# Substitutions in a minibinder against kelch-like protein 3

The target was kelch-like protein 3 from *Gigantopelta aegis*, possibly a single domain of it.

Target sequence: MEKAQAQILVNIHEEITKGTFTDIQIICKDGTTTENRIVLAAMSSYFRAMFSSDMSESQTGVLNLPTVSLSVFEDITKMCLCGINLVSEDNYMEVIDAAAMMQLDNIKQLCVLHLKEGLTLTDKNCLGWWRLLKMYN

Starting binder sequence: MMSEREFRELLREAMRGLEILMRLMEMLRRSKSPEERRRLRREIRELRERILRMLREFIREVERMERARA

All structures and effects on binding were computed rather than measured, and each outcome reflects how a structure prediction model scored the interface.

## F58Y

F58Y scored far below the starting design, which served as the initial reference. On binder helix 2, Phe58 had rested against target Trp129, Leu133 and Tyr136, whereas the mutant could not be placed reliably. The added hydroxyl may have been poorly accommodated in this largely nonpolar patch.

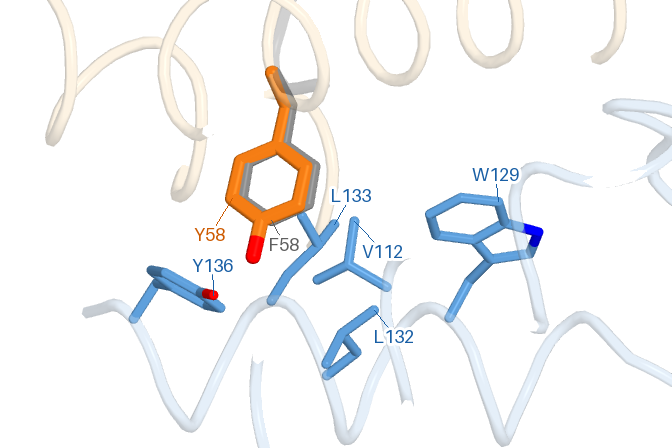
F58Y overlaid on the reference pose near target Trp129, Leu133 and Tyr136, with the old side chain gray, the new one orange and target residues blue. The close-ups each come from a single predicted structure, whose polar contacts are dashed; the text counts only contacts that most of the models share.

## R56I+E63Y

The predicted effect of R56I+E63Y was negative. In the reference, binder Arg56 lay against target Leu119, and binder Glu63 formed a salt bridge with target Lys116. Losing that charge pair was a plausible cause, but the mutant's placement was uncertain and neither substitution was tested alone.

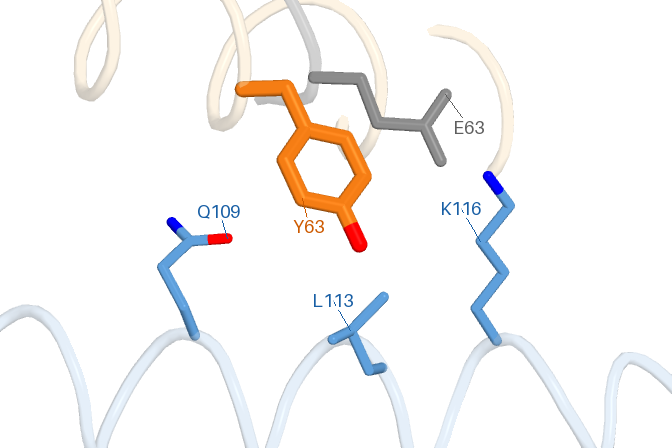
E63Y beside target Gln109, Leu113 and Lys116.

## L11I

L11I scored about level with the reference and was not retained. At this helix 1 position, both isomers contacted target Leu133, Tyr136 and Asn137, suggesting that the site tolerated either branching pattern.

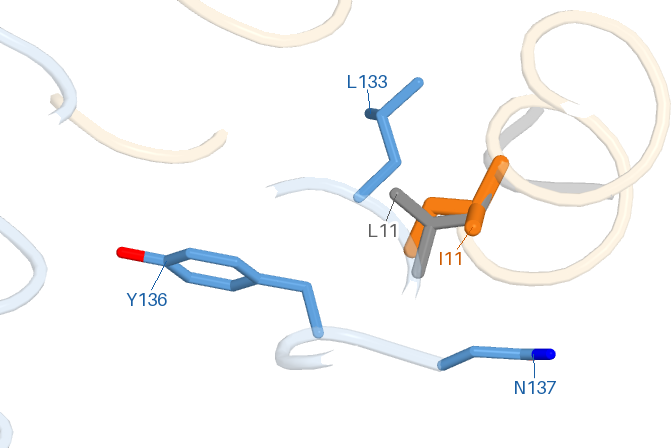
L11I with target Leu133, Tyr136 and Asn137.

## L18Y

L18Y had a large negative predicted effect. Leu18, on binder helix 1, had nestled among target Leu121, Cys126, Trp129 and Trp130. No dependable binding mode emerged with tyrosine, whose rigid ring and polar tip probably fitted this hydrophobic site poorly.

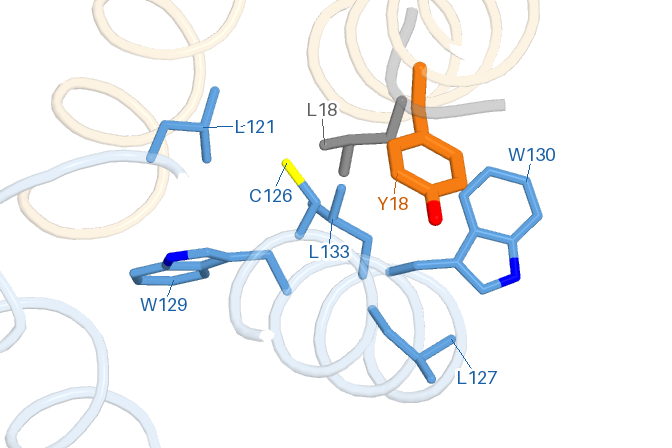
L18Y among target Leu121, Cys126, Trp129 and Trp130.

## F58V

The F58V mutant scored far below the reference. Its position on the target was unresolved, but valine was probably too short to span target Trp129, Leu133 and Tyr136 as phenylalanine had. Together with F58Y, this suggested a need for both bulk and nonpolar character.

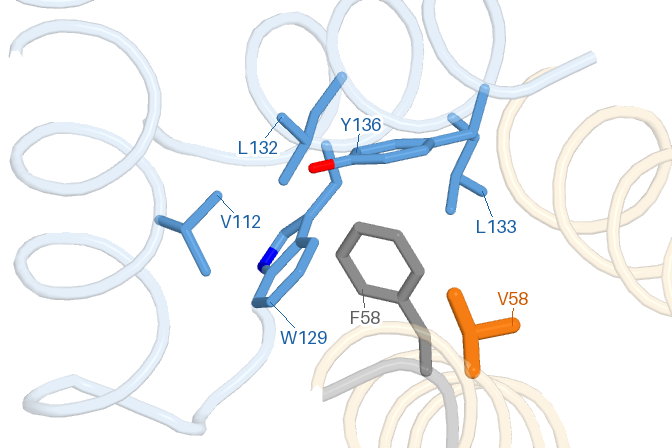
F58V near target Trp129, Leu133 and Tyr136.

## F7H+M25E+R56K+R69S

For F7H+M25E+R56K+R69S, the predicted effect was strongly negative. Binder Phe7, Met25 and Arg56 had contacted target Tyr136, Asp123 and Leu119, respectively, while binder Arg69 had formed a salt bridge with target Asp105. A carboxylate beside Asp123 could have been repelled, and serine could not supply the bridge. Without a reliable model, however, the contributions could not be separated.

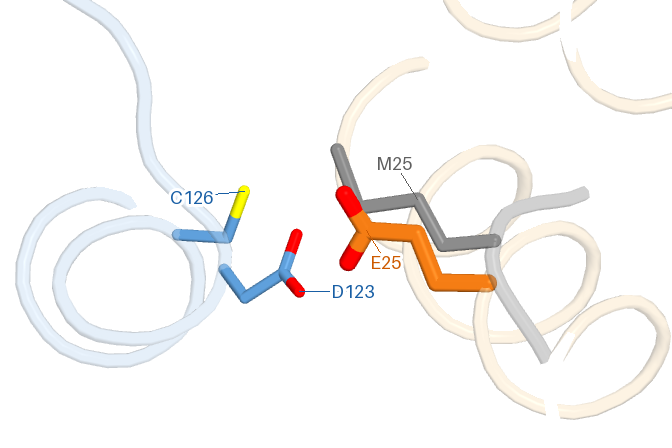
M25E beside target Asp123 and Cys126.

## L52K+F58I

L52K+F58I scored far below the reference and yielded no trustworthy complex. Binder Leu52 had covered target Leu119, Thr120 and Leu121, a loop segment that might disfavor a charged partner. Isoleucine at binder position 58 removed the ring facing target Trp129, Leu133 and Tyr136. Either substitution could have contributed.

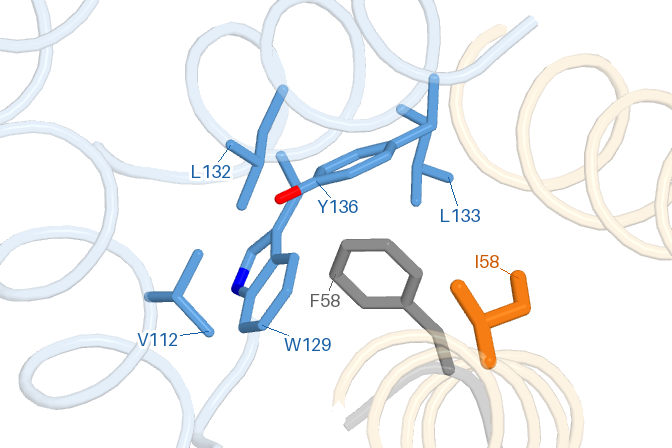
F58I facing target Trp129, Leu133 and Tyr136.

## L11I+I59L+E66I+R67K

L11I+I59L+E66I+R67K scored above the starting design and became the reference. Binder Ile11 kept the same partners as leucine. On helix 2, Leu59 retained target Lys116 and Trp129 and also reached Val112 and Leu115. Binder Ile66 gave up glutamate's hydrogen bond to target Gln109 but lay against Asp105, Lys108 and Gln109, and binder Lys67 grazed Gln109.

Elsewhere, binder Ala14 gained target Leu133, while binder Met22 and Phe58 lost target Leu127 and Trp129, respectively. Binder Arg69 also came near the like charge of target Lys108. Broader packing along helix 2 may have outweighed these costs, although no single substitution could be credited.

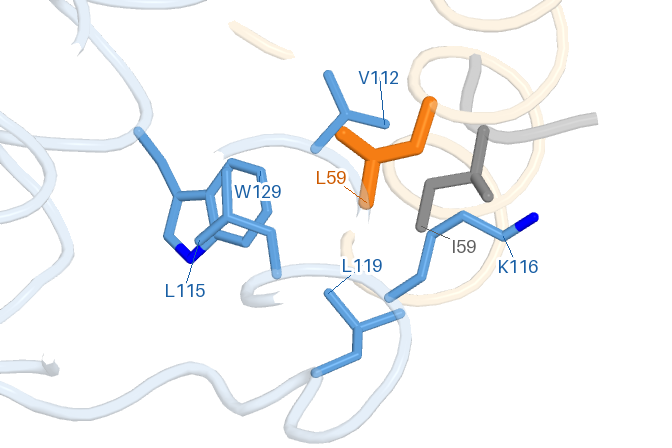
I59L with target Val112, Leu115, Lys116 and Trp129.

## M25F+L59W

The predicted effect of M25F+L59W was negative. Binder Phe25 added target Thr122 to its neighbors Asp123 and Cys126, but binder Trp59 lost target Leu115 and Trp129. Binder Leu52 and Arg56 also parted from target Leu119. The bulky indole may have displaced helix 2, though its effect was not isolated.

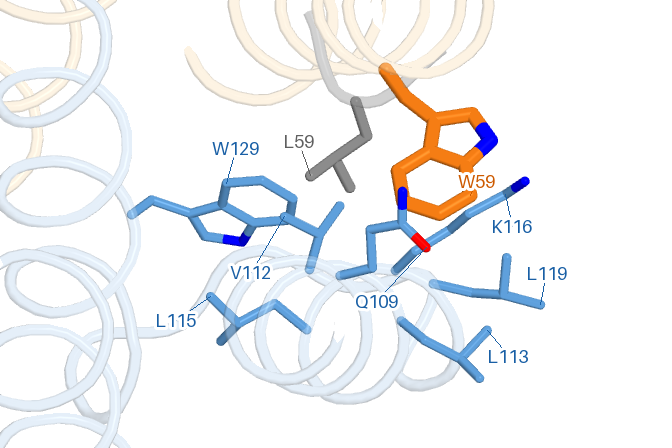
L59W near target Val112, Leu115, Lys116 and Trp129.

## L18H

With L18H, the design scored far below the reference. Leucine's packing against target Leu121, Cys126, Trp129 and Trp130 gave way to an indeterminate arrangement. Histidine, like tyrosine, put a ring with polar atoms into a site that appeared to prefer an aliphatic side chain.

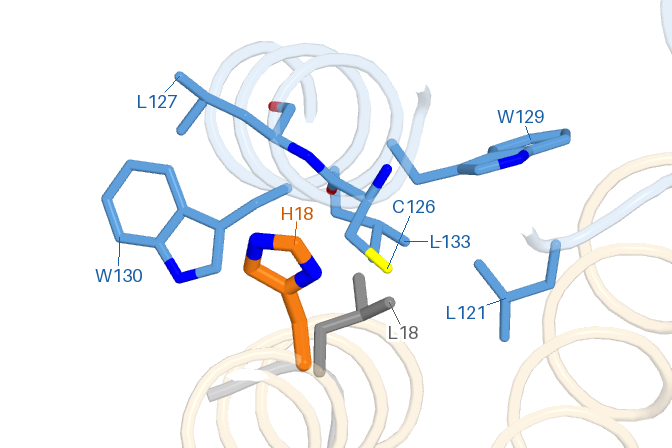
L18H overlaid on the reference pose among target Leu121, Cys126, Trp129 and Trp130.

## E9R+V62L

E9R+V62L had a positive predicted effect, and both substitutions were carried forward. Binder position 9 made no persistent target contact as either residue. Binder Leu62 kept valine's contact with target Tyr136 and extended to Val112, while binder Phe7 lost Tyr136. The longer reach of leucine was the likelier explanation, but a contribution from the charge reversal was not excluded.

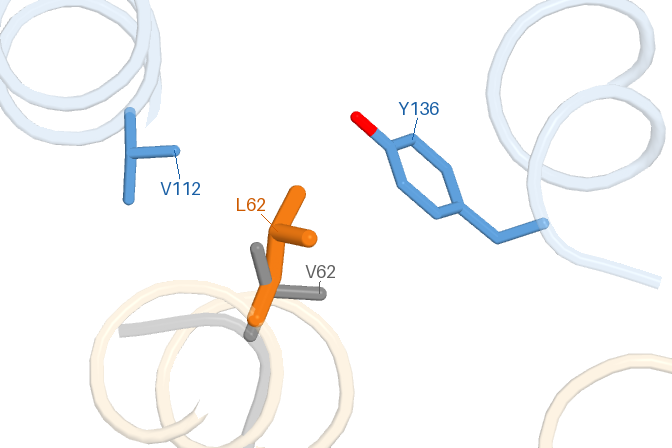
V62L with target Val112 and Tyr136.

## G17A+L62V

G17A+L62V scored below the new reference. Binder position 17 had no lasting target contact before or after. Valine at binder position 62 lost target Val112, and binder Ile66 lost target Asp105 and Lys108, although binder Phe7 and Met65 gained target Tyr136. This again pointed to leucine at 62, subject to the unknown effect of G17A.

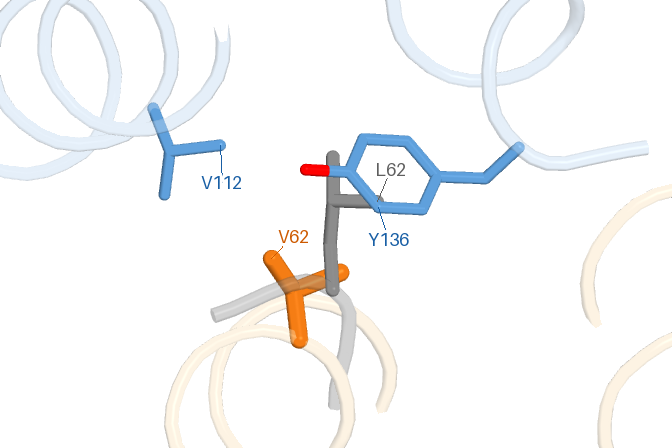
L62V with target Val112 and Tyr136.

## R8Y

The R8Y mutant scored below the reference. On binder helix 1, Arg8 had only brushed target Asn137, whereas tyrosine settled against it, and binder Glu19 gained packing with target Trp130. These contacts did not explain the decline.

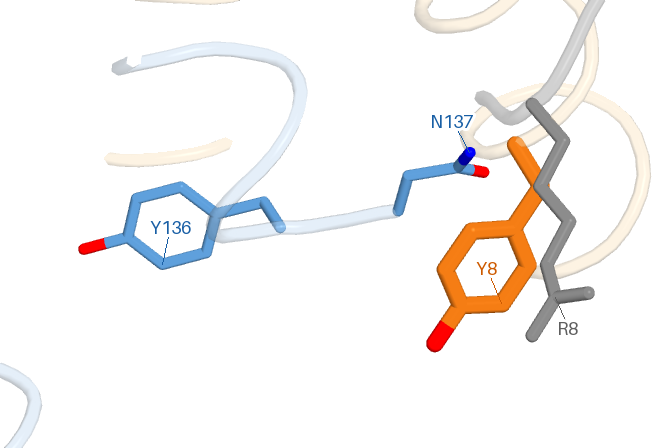
R8Y beside target Tyr136 and Asn137.

## L52Q

For L52Q, the predicted effect was negative. Binder Gln52 kept target Thr120 and Leu121 and formed a hydrogen bond to the Leu121 backbone, but lost Leu119. Among other shifts, binder Leu21 lost target Leu121 while binder Leu55 gained it. The new hydrogen bond apparently did not compensate for reduced nonpolar coverage of the loop.

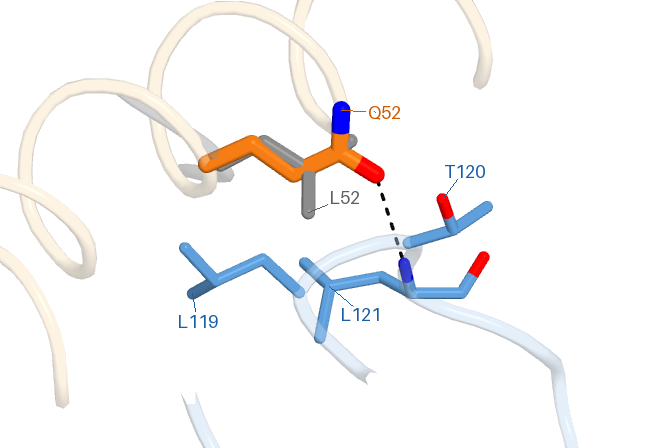
L52Q along target Leu119, Thr120 and Leu121.

## L62F

L62F scored below the reference. Phenylalanine met the same target residues as leucine, Val112 and Tyr136, so its partners offered no clear explanation. Binder Ala14 lost target Leu133, perhaps because the larger ring altered how the helices sat.

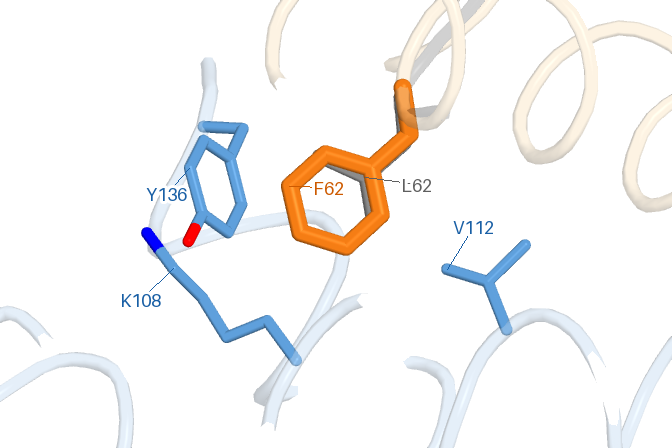
L62F near target Lys108, Val112 and Tyr136.

## R8D+M15R+L55Q+E63Q

R8D+M15R+L55Q+E63Q had a large negative predicted effect, and the mutant could not be positioned with confidence. Binder Met15 had contacted target Trp130, Leu133 and Lys134, and binder Leu55 had contacted target Leu119, Trp129 and Leu133. Polar replacements probably disrupted this hydrophobic center. The substitutions also removed the binder's Glu63 salt bridge to target Lys116 and reversed a charge near target Asn137, leaving the cause unassigned.

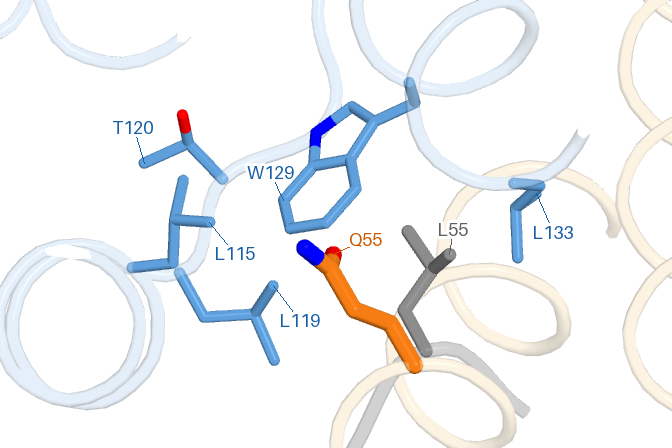
L55Q overlaid on the reference pose near target Leu119, Trp129 and Leu133.

## R60D

R60D scored above the reference and replaced it. On binder helix 2, Arg60 had lacked a stable target partner, whereas aspartate formed a salt bridge with target Lys116. Neighboring Leu59 also gained packing against target Val112. Because binder Glu63 already paired with Lys116, replacing a nearby positive charge with a second carboxylate plausibly improved charge complementarity.

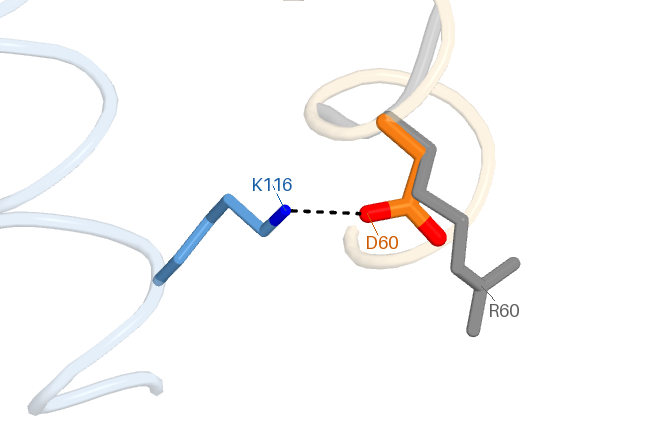
R60D beside target Lys116.

## R48K+D60E+I66M+R69A

The combination R48K+D60E+I66M+R69A scored below the reference. Binder Lys48 still touched target Leu121 but lacked arginine's hydrogen bond to its backbone. Binder Glu60 made only glancing contact with target Lys116, and binder Met66 exchanged target Asp105 for Val112. Alanine at binder position 69 removed both the salt bridge to target Asp105 and the like-charge approach to Lys108. The lost polar interactions may together have accounted for the decline.

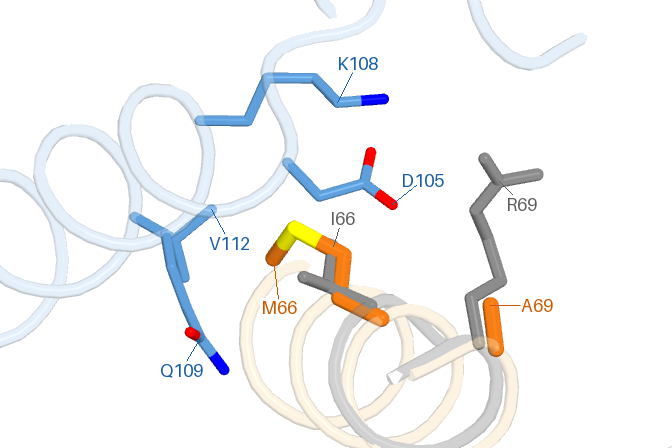
I66M+R69A with target Asp105, Lys108, Gln109 and Val112.

## L11I+I59L+E66I+R67K+E9R+V62L+R60D

The best design carried these seven substitutions, scored far above the starting binder and had a confidently predicted interface.

Final binder sequence: MMSEREFRRLIREAMRGLEILMRLMEMLRRSKSPEERRRLRREIRELRERILRMLREFLDELERMIKARA

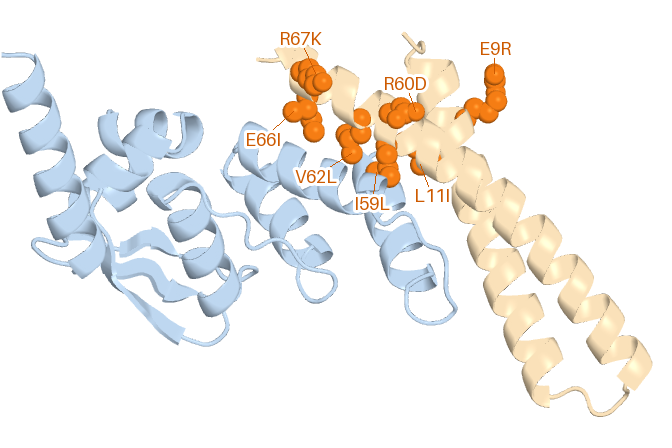
The final complex, with the target pale blue, the binder pale orange and side chains differing from the start as orange spheres.

Overall, the predictions favored a hydrophobic binder face over target Leu121, Trp129, Trp130, Leu133 and Tyr136. Binder Leu18 and Phe58 were the most clearly sensitive positions, calling for an aliphatic side chain and a nonpolar ring, respectively. Binder Met15 and Leu55 flanked them, Leu52 covered the target loop, and position 11 accepted leucine or isoleucine. The higher-scoring binders extended this face along the target helix from Asp105 to Lys116 with medium-sized aliphatic residues at 59, 62 and 66.

At the rim, the predictions favored binder Asp60, alongside Glu63, opposite target Lys116. The best design also kept binder Arg48 at the target's Leu121 backbone and binder Arg69 at target Asp105, although neither arginine was tested alone. The predictions disfavored polar rings at binder positions 18 and 58, a small side chain at 58, glutamine at 52, and aromatic bulk at 8, 62 and possibly 59.